Client: The surface my minibinder covers on NrdC, a viral thioredoxin, takes in a valine-rich loop, nearby hydrophobic and lysine side chains, and a helix bearing glutamates.

The target sequence is: MLEVYGFDPLELECKPCLNAKRLLDVRGVNYVFLPIAKISKTEEHKVNKADLTRRAKEHGVVVTSMPQVFADGEYIGGFEELKMWVDANA

The 67-residue starting binder is: QRLSPAEARRRRNVVRQFVAKEMLKGVPPKVIFERGRLMLKEAGIPSPRRVARRMMRVVRRGLALFQ

Co-folded model of the target and the binder:
Amino acid sequence: MLEVYGFDPLELECKPCLNAKRLLDVRGVNYVFLPIAKISKTEEHKVNKADLTRRAKEHGVVVTSMPQVFADGEYIGGFEELKMWVDANA
Amino acid sequence: QRLSPAEARRRRNVVRQFVAKEMLKGVPPKVIFERGRLMLKEAGIPSPRRVARRMMRVVRRGLALFQ
């Protein structure tokens, strides 16, 4: 199970986030998209941002870009790492 | 030029994390730039001055969006 944190497309265009969703959709890989907003407007956006920050910190990572991807609870990285993961696991 | 694209990306990511952490500590940007440039040079990344300049800009923007 992949968890993909990314910018909410209604708030901010994030081409790597959209490319990640398209890659997983085309390859038939199951994932959950966890939207974050620049200006948090909902509790969901706030929770996802807090969870991402906490989970990244547990892995010694300062979040500076999107998307950020976890596979079965383990941090795998951003879009380039997701591409490699899909090639190896799908 | 001996680095694979994947290895170059990994080494840049290490330096990017260093830059981000130093920015959060409030280290002066000129100091971060010079240290990051040297780290990129020692890691074998071509054009380390240009890469460090872009990295400073990208990381600053990213921290503003996520922090």

Consultant: Every structure and binding outcome here is a computed prediction, with no assay behind it. Each mutant is made from, and compared with, the best design so far, which I call the baseline.

Client: Binder Gln17, in helix 1, rests against target Val61 and hydrogen-bonds to the Val62 backbone. Which way does binding move with p.Gln17Val?

Consultant: Sharply downward, in the prediction. The mutant has no reliable placement on the target. Valine is shorter and its side chain cannot hydrogen-bond, so it probably removes an anchor.

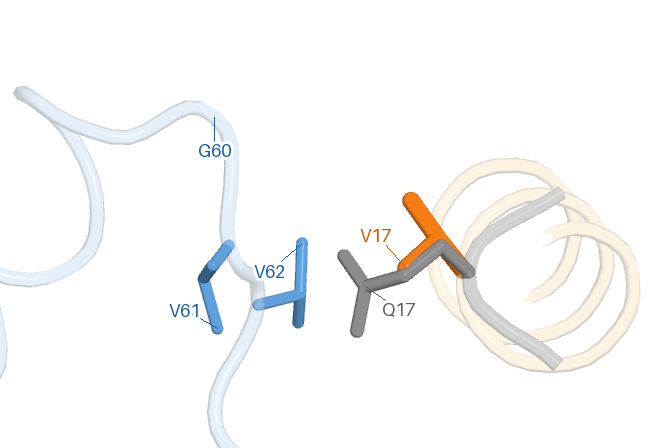
Binder p.Gln17Val, with the old side chain gray, the new one orange, and target Gly60, Val61 and Val62 blue. In every panel, a dashed line is a polar contact in that particular model; the discussion ignores those that don't recur across predictions.

Client: In helix 1, binder Arg9 lies against target Glu80, while binder Arg16 only grazes target Thr64. Before I order p.Arg9His together with p.Arg16Thr, does the pair hurt binding?

Consultant: No, it is predicted to help, and both mutations enter the baseline. His9 keeps the Glu80 contact and adds a hydrogen bond to target Glu81, while Thr16 still just brushes Thr64. The new bond may explain the gain, but this mutant cannot separate the two changes.

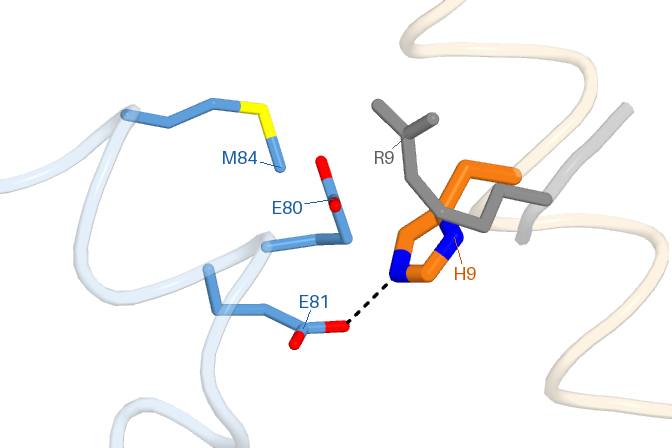
Binder p.Arg9His with target Glu80, Glu81 and Met84.

Client: Binder Phe66, in helix 3, now contacts target Ile36, Val63 and Met66. Is p.Phe66Ser a stronger binder?

Consultant: No, it is modelled as weaker. Ser66 retains only Val63, although the backbone of binder Gln67 gains a hydrogen bond to target Lys49. Small, polar serine likely leaves this hydrophobic patch poorly covered.

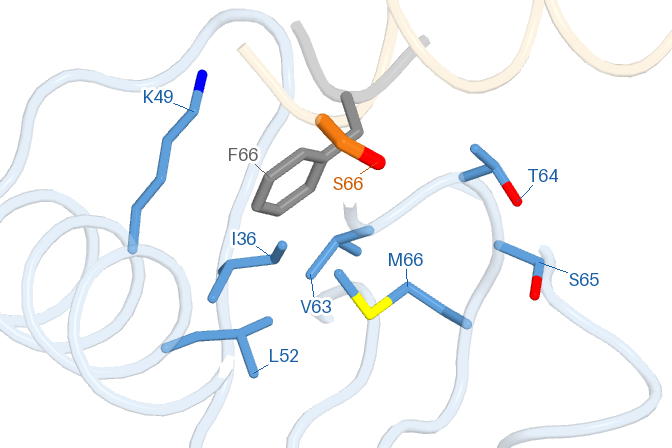
Binder p.Phe66Ser with target residues including Ile36, Val63 and Met66.

Client: Binder Leu65, also in helix 3, leans on target Lys38. If p.Leu65Asp were built, would it beat the baseline?

Consultant: Most likely yes, according to the prediction, so Asp65 is carried forward. It forms a salt bridge with Lys38 and touches target Phe7. The gain plausibly comes from pairing the lysine's positive charge, which leucine cannot do.

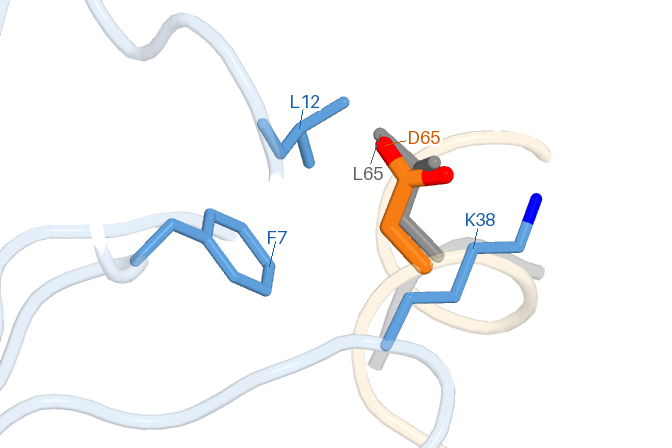
Binder p.Leu65Asp with target Phe7, Leu12 and Lys38.

Client: Gln67, the binder's tail residue, hydrogen-bonds through its backbone to target Lys49. Does p.Gln67Glu weaken binding?

Consultant: No, predicted binding looks unaffected, and the baseline keeps Gln67. Glutamate makes the same bond, presumably because a backbone contact depends little on the side chain.

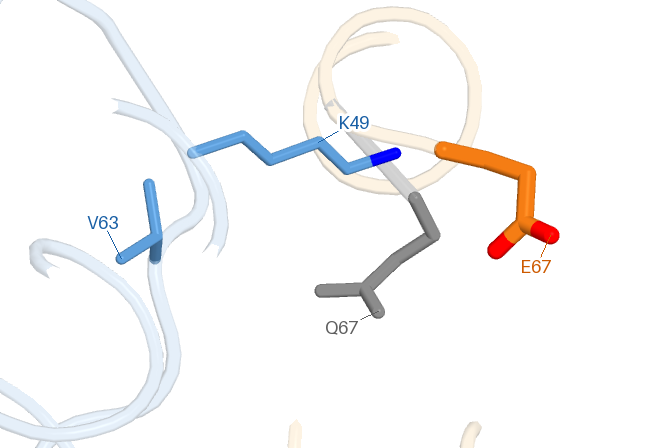
Binder p.Gln67Glu with target Lys49 and Val63.

Client: In this baseline, binder Phe66 sits against target Lys49, Leu52, Val63 and Met66, and its backbone hydrogen-bonds to Lys49. In which direction does p.Phe66Trp take binding?

Consultant: Downward: computed binding deteriorates greatly. Yet Trp66 keeps those contacts and adds target Ile36 and Thr53, while binder Asp65 gains packing against target Lys38. The contacts do not explain the loss, though the larger ring may be hard to accommodate.

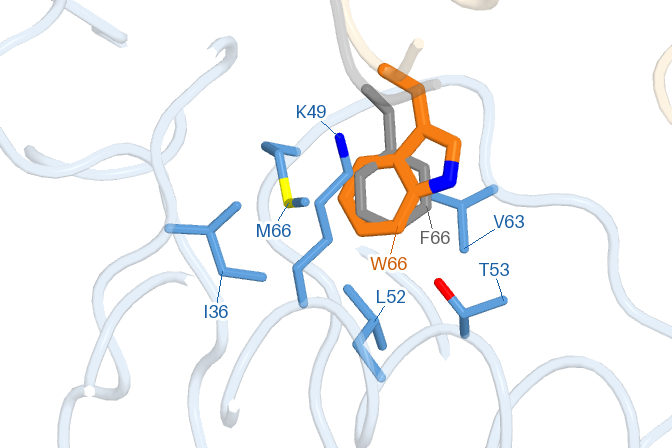
Binder p.Phe66Trp with target Ile36, Lys49, Leu52, Thr53, Val63 and Met66.

Client: Binder Leu24, in helix 1, touches target Val62. Before p.Leu24Phe goes on the order sheet, does it hurt?

Consultant: Yes, binding is expected to suffer. Phe24 finds no lasting contact with the target, although binder Leu63 settles against target Thr64. The rigid ring probably fits Val62 less well than leucine's branched tip does.

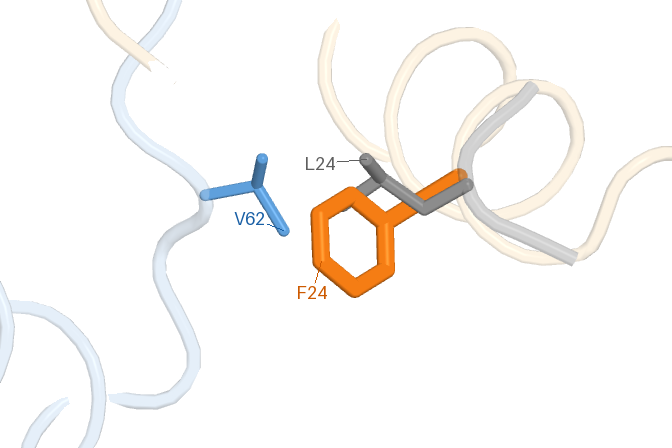
Binder p.Leu24Phe with target Val62.

Client: Binder Phe66 still lies among target Lys49, Leu52, Val63 and Met66. Does p.Phe66Leu make a stronger binder?

Consultant: Yes, stronger in the prediction, and Leu66 joins the baseline. It keeps Val63 and Met66, trading Lys49 and Leu52 for target Phe7, Thr64 and Ser65. Binder Asp65 also gains packing against target Lys38. A more compact hydrophobic side chain seems to nestle better along this loop.

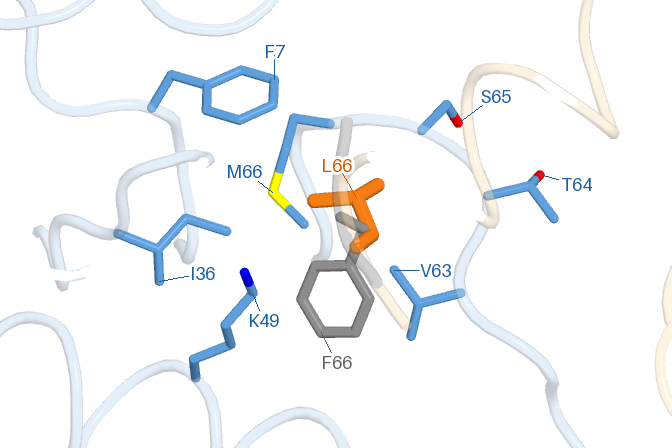
Binder p.Phe66Leu with target residues including Phe7, Val63, Thr64, Ser65 and Met66.

Client: Binder Asn13, in helix 1, hydrogen-bonds to target Glu81. Assuming p.Asn13Thr were made, would it outdo the baseline?

Consultant: Probably not; they are predicted to be about even, so Asn13 stays. Thr13 loses the bond and scarcely reaches Glu81. That bond appears dispensable, perhaps because binder His9 also engages the glutamate.

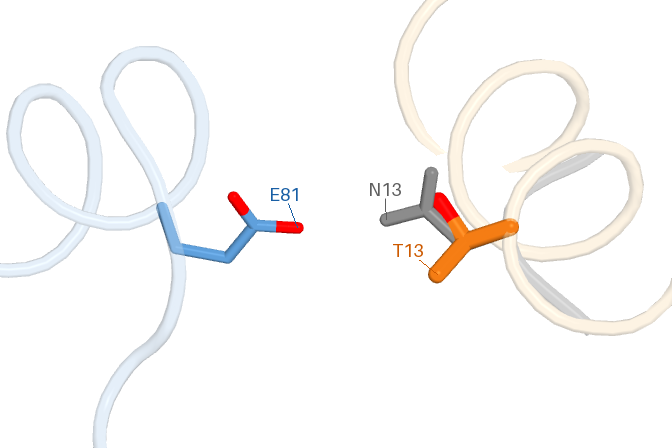
Binder p.Asn13Thr with target Glu81.

Client: Binder Gln17 still meets target Val61 and bonds to the Val62 backbone. Does p.Gln17Met weaken binding?

Consultant: Yes, modelled binding falls steeply. Met17 lies against both valines but makes no hydrogen bond. Since methionine is close to glutamine in size, this suggests that the amide matters and packing cannot replace it.

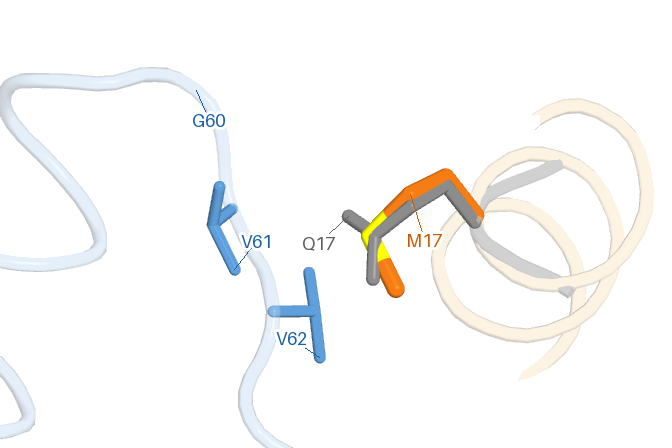
Binder p.Gln17Met with target Gly60, Val61 and Val62.

Client: Binder Leu63, in helix 3, only skims target Val62, Val63 and Thr64. Does binding go up or down with p.Leu63Met?

Consultant: Predicted binding goes down. Met63 presses on Val62, but binder Leu66 loses target Thr64 and Ser65, and binder Gln67 loses the hydrogen bond it makes to the Val63 backbone in this baseline. The longer side chain may nudge the binder's end away from the loop.

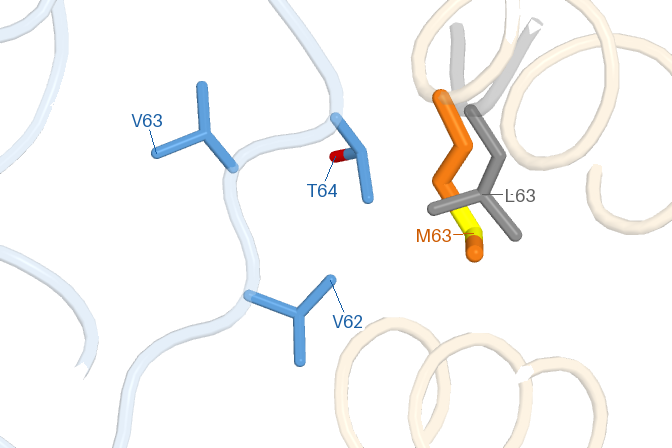
Binder p.Leu63Met with target Val62, Val63 and Thr64.

Client: Binder Lys21, in helix 1, hydrogen-bonds to the backbone of target Gly60 and lies along Val62. Would I hurt binding by ordering p.Lys21Leu?

Consultant: Yes, the prediction is that binding suffers. Leu21 keeps the Val62 contact, and binder Gln17 gains packing there, but the Gly60 bond disappears. Lysine likely suits this spot by offering both a nonpolar stem and a hydrogen-bonding tip.

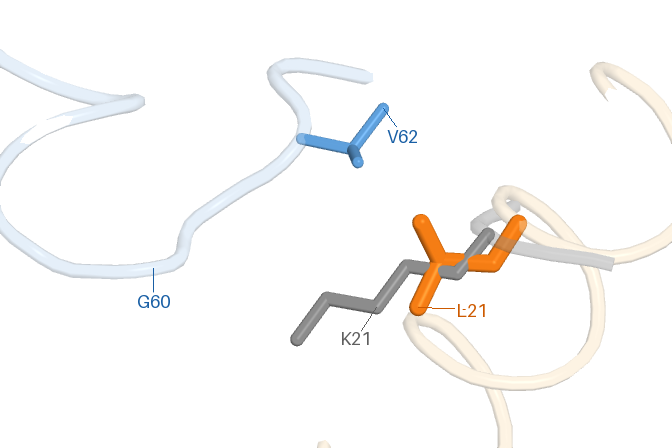
Binder p.Lys21Leu with target Gly60 and Val62.

Client: Given binder Gln17's contact with target Val61 and its bond to the Val62 backbone, is p.Gln17Arg a stronger binder?

Consultant: No, it is computed to be far weaker, and no convincing bound arrangement emerges. Arginine can donate hydrogen bonds, but it is longer and charged. Taken with valine and methionine, it suggests this site needs a donor with glutamine's reach and shape.

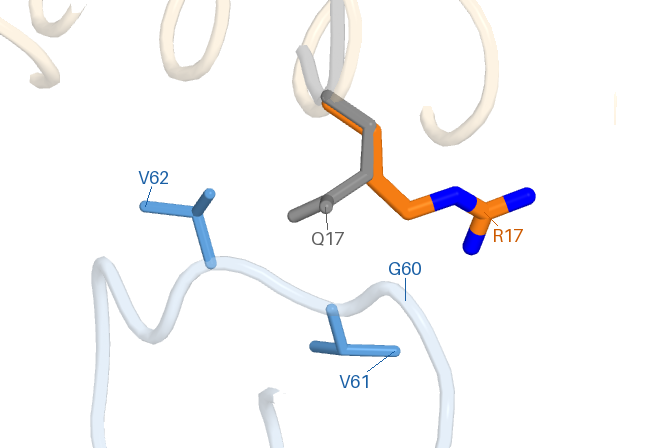
Binder p.Gln17Arg, overlaid on the baseline's pose, with target Gly60, Val61 and Val62.

Client: Binder Leu66 sits against target Phe7 and the stretch from Val63 to Met66. If built, would p.Leu66Lys beat the baseline?

Consultant: Probably not; it is predicted to fall far short. Its position on the target is too uncertain to assign contacts. Burying a charge against this largely hydrophobic patch is the likely cost.

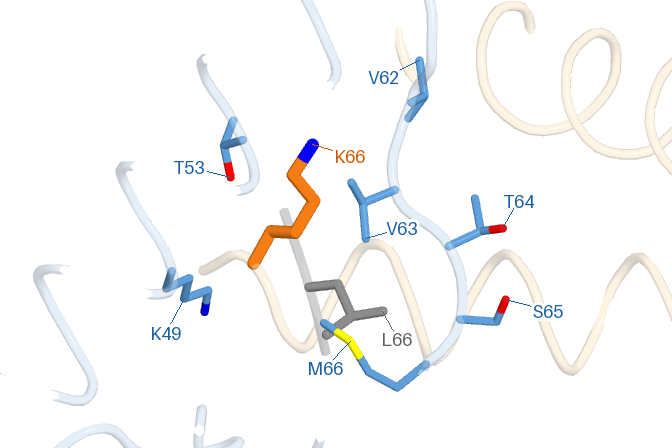
Binder p.Leu66Lys with target Lys49, Thr53 and Val62 through Met66.

Client: Binder His9 touches target Glu80 and hydrogen-bonds to Glu81. Does the reversion p.His9Arg weaken binding?

Consultant: Yes, it does in the prediction, even though Arg9 keeps Glu80 and forms a salt bridge with Glu81. Because binder Thr16 remains, this mutant isolates a benefit from histidine. The contacts alone do not explain that preference.

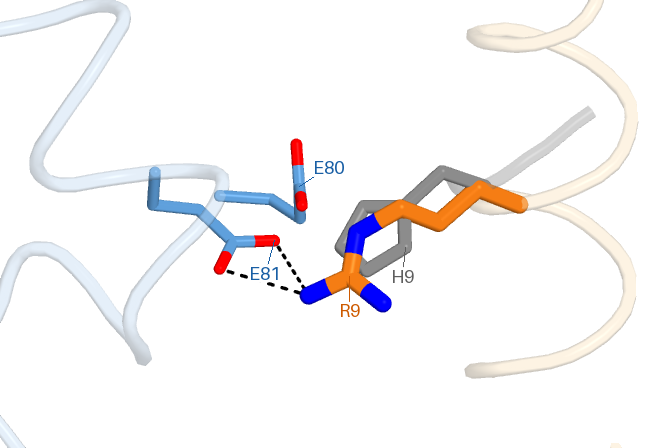
Binder p.His9Arg with target Glu80 and Glu81.

Client: Binder Leu24 meets target Val62, and binder Leu66 covers target Phe7 and Val63 through Met66. Which way does binding shift with p.Leu24Ala plus p.Leu66Gln?

Consultant: Far downward, as modelled, with no dependable docking position. Alanine may be too short to reach Val62, and glutamine too polar for its patch, but the loss cannot be assigned to either mutation alone.

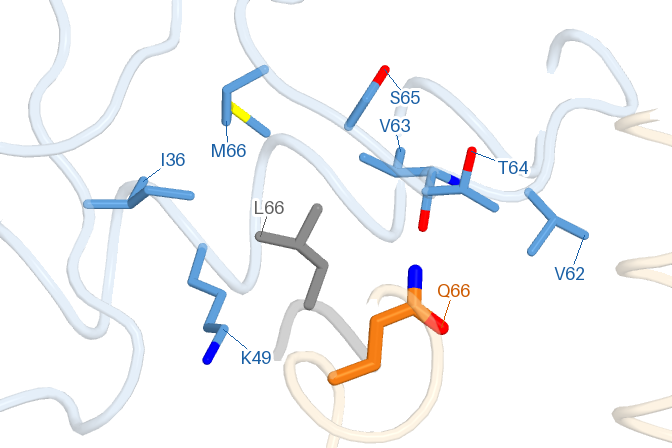
Binder p.Leu66Gln, overlaid on the baseline's pose, with target Ile36, Lys49 and Val62 through Met66.

Client: Which design comes out best overall?

Consultant: The one carrying p.Arg9His, p.Arg16Thr, p.Leu65Asp and p.Phe66Leu. It is predicted to bind far better than the starting design, with a confidently modelled interface.

Its sequence is: QRLSPAEAHRRRNVVTQFVAKEMLKGVPPKVIFERGRLMLKEAGIPSPRRVARRMMRVVRRGLADLQ

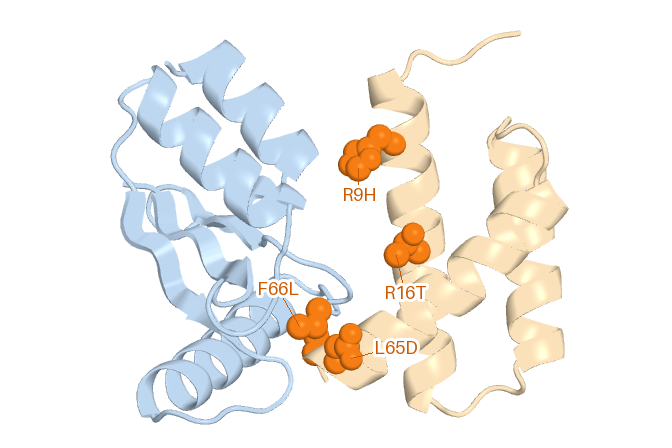
The whole final complex, with the target pale blue, the binder pale orange, and side chains that differ from the start as orange spheres.

Client: So what does this target want from a binder?

Consultant: The predictions favor holding the target's Gly60 to Met66 loop with both backbone hydrogen bonds and closely fitted hydrophobic contacts. On binder helix 1, that means Gln17 bonding to the Val62 backbone, Lys21 bonding to the Gly60 backbone, and Ala20 and Leu24 resting against Val62. On binder helix 3, they favor a medium-sized aliphatic side chain, leucine, at position 66 against the loop and target Phe7.

Around that core, they favor an acidic residue at binder position 65 for target Lys38, and histidine over arginine at binder position 9 for target Glu80 and Glu81. The binder tolerates threonine at 13 and, at least alongside Phe66, glutamate at 67. The separate contribution of its Thr16 is unknown.

In the binder, the predictions argue against replacing Gln17, giving up Lys21's hydrogen bond, putting phenylalanine at 24 or methionine at 63, and making position 66 polar, charged or as bulky as tryptophan. Extra contacts or a new salt bridge do not by themselves guarantee better predicted binding.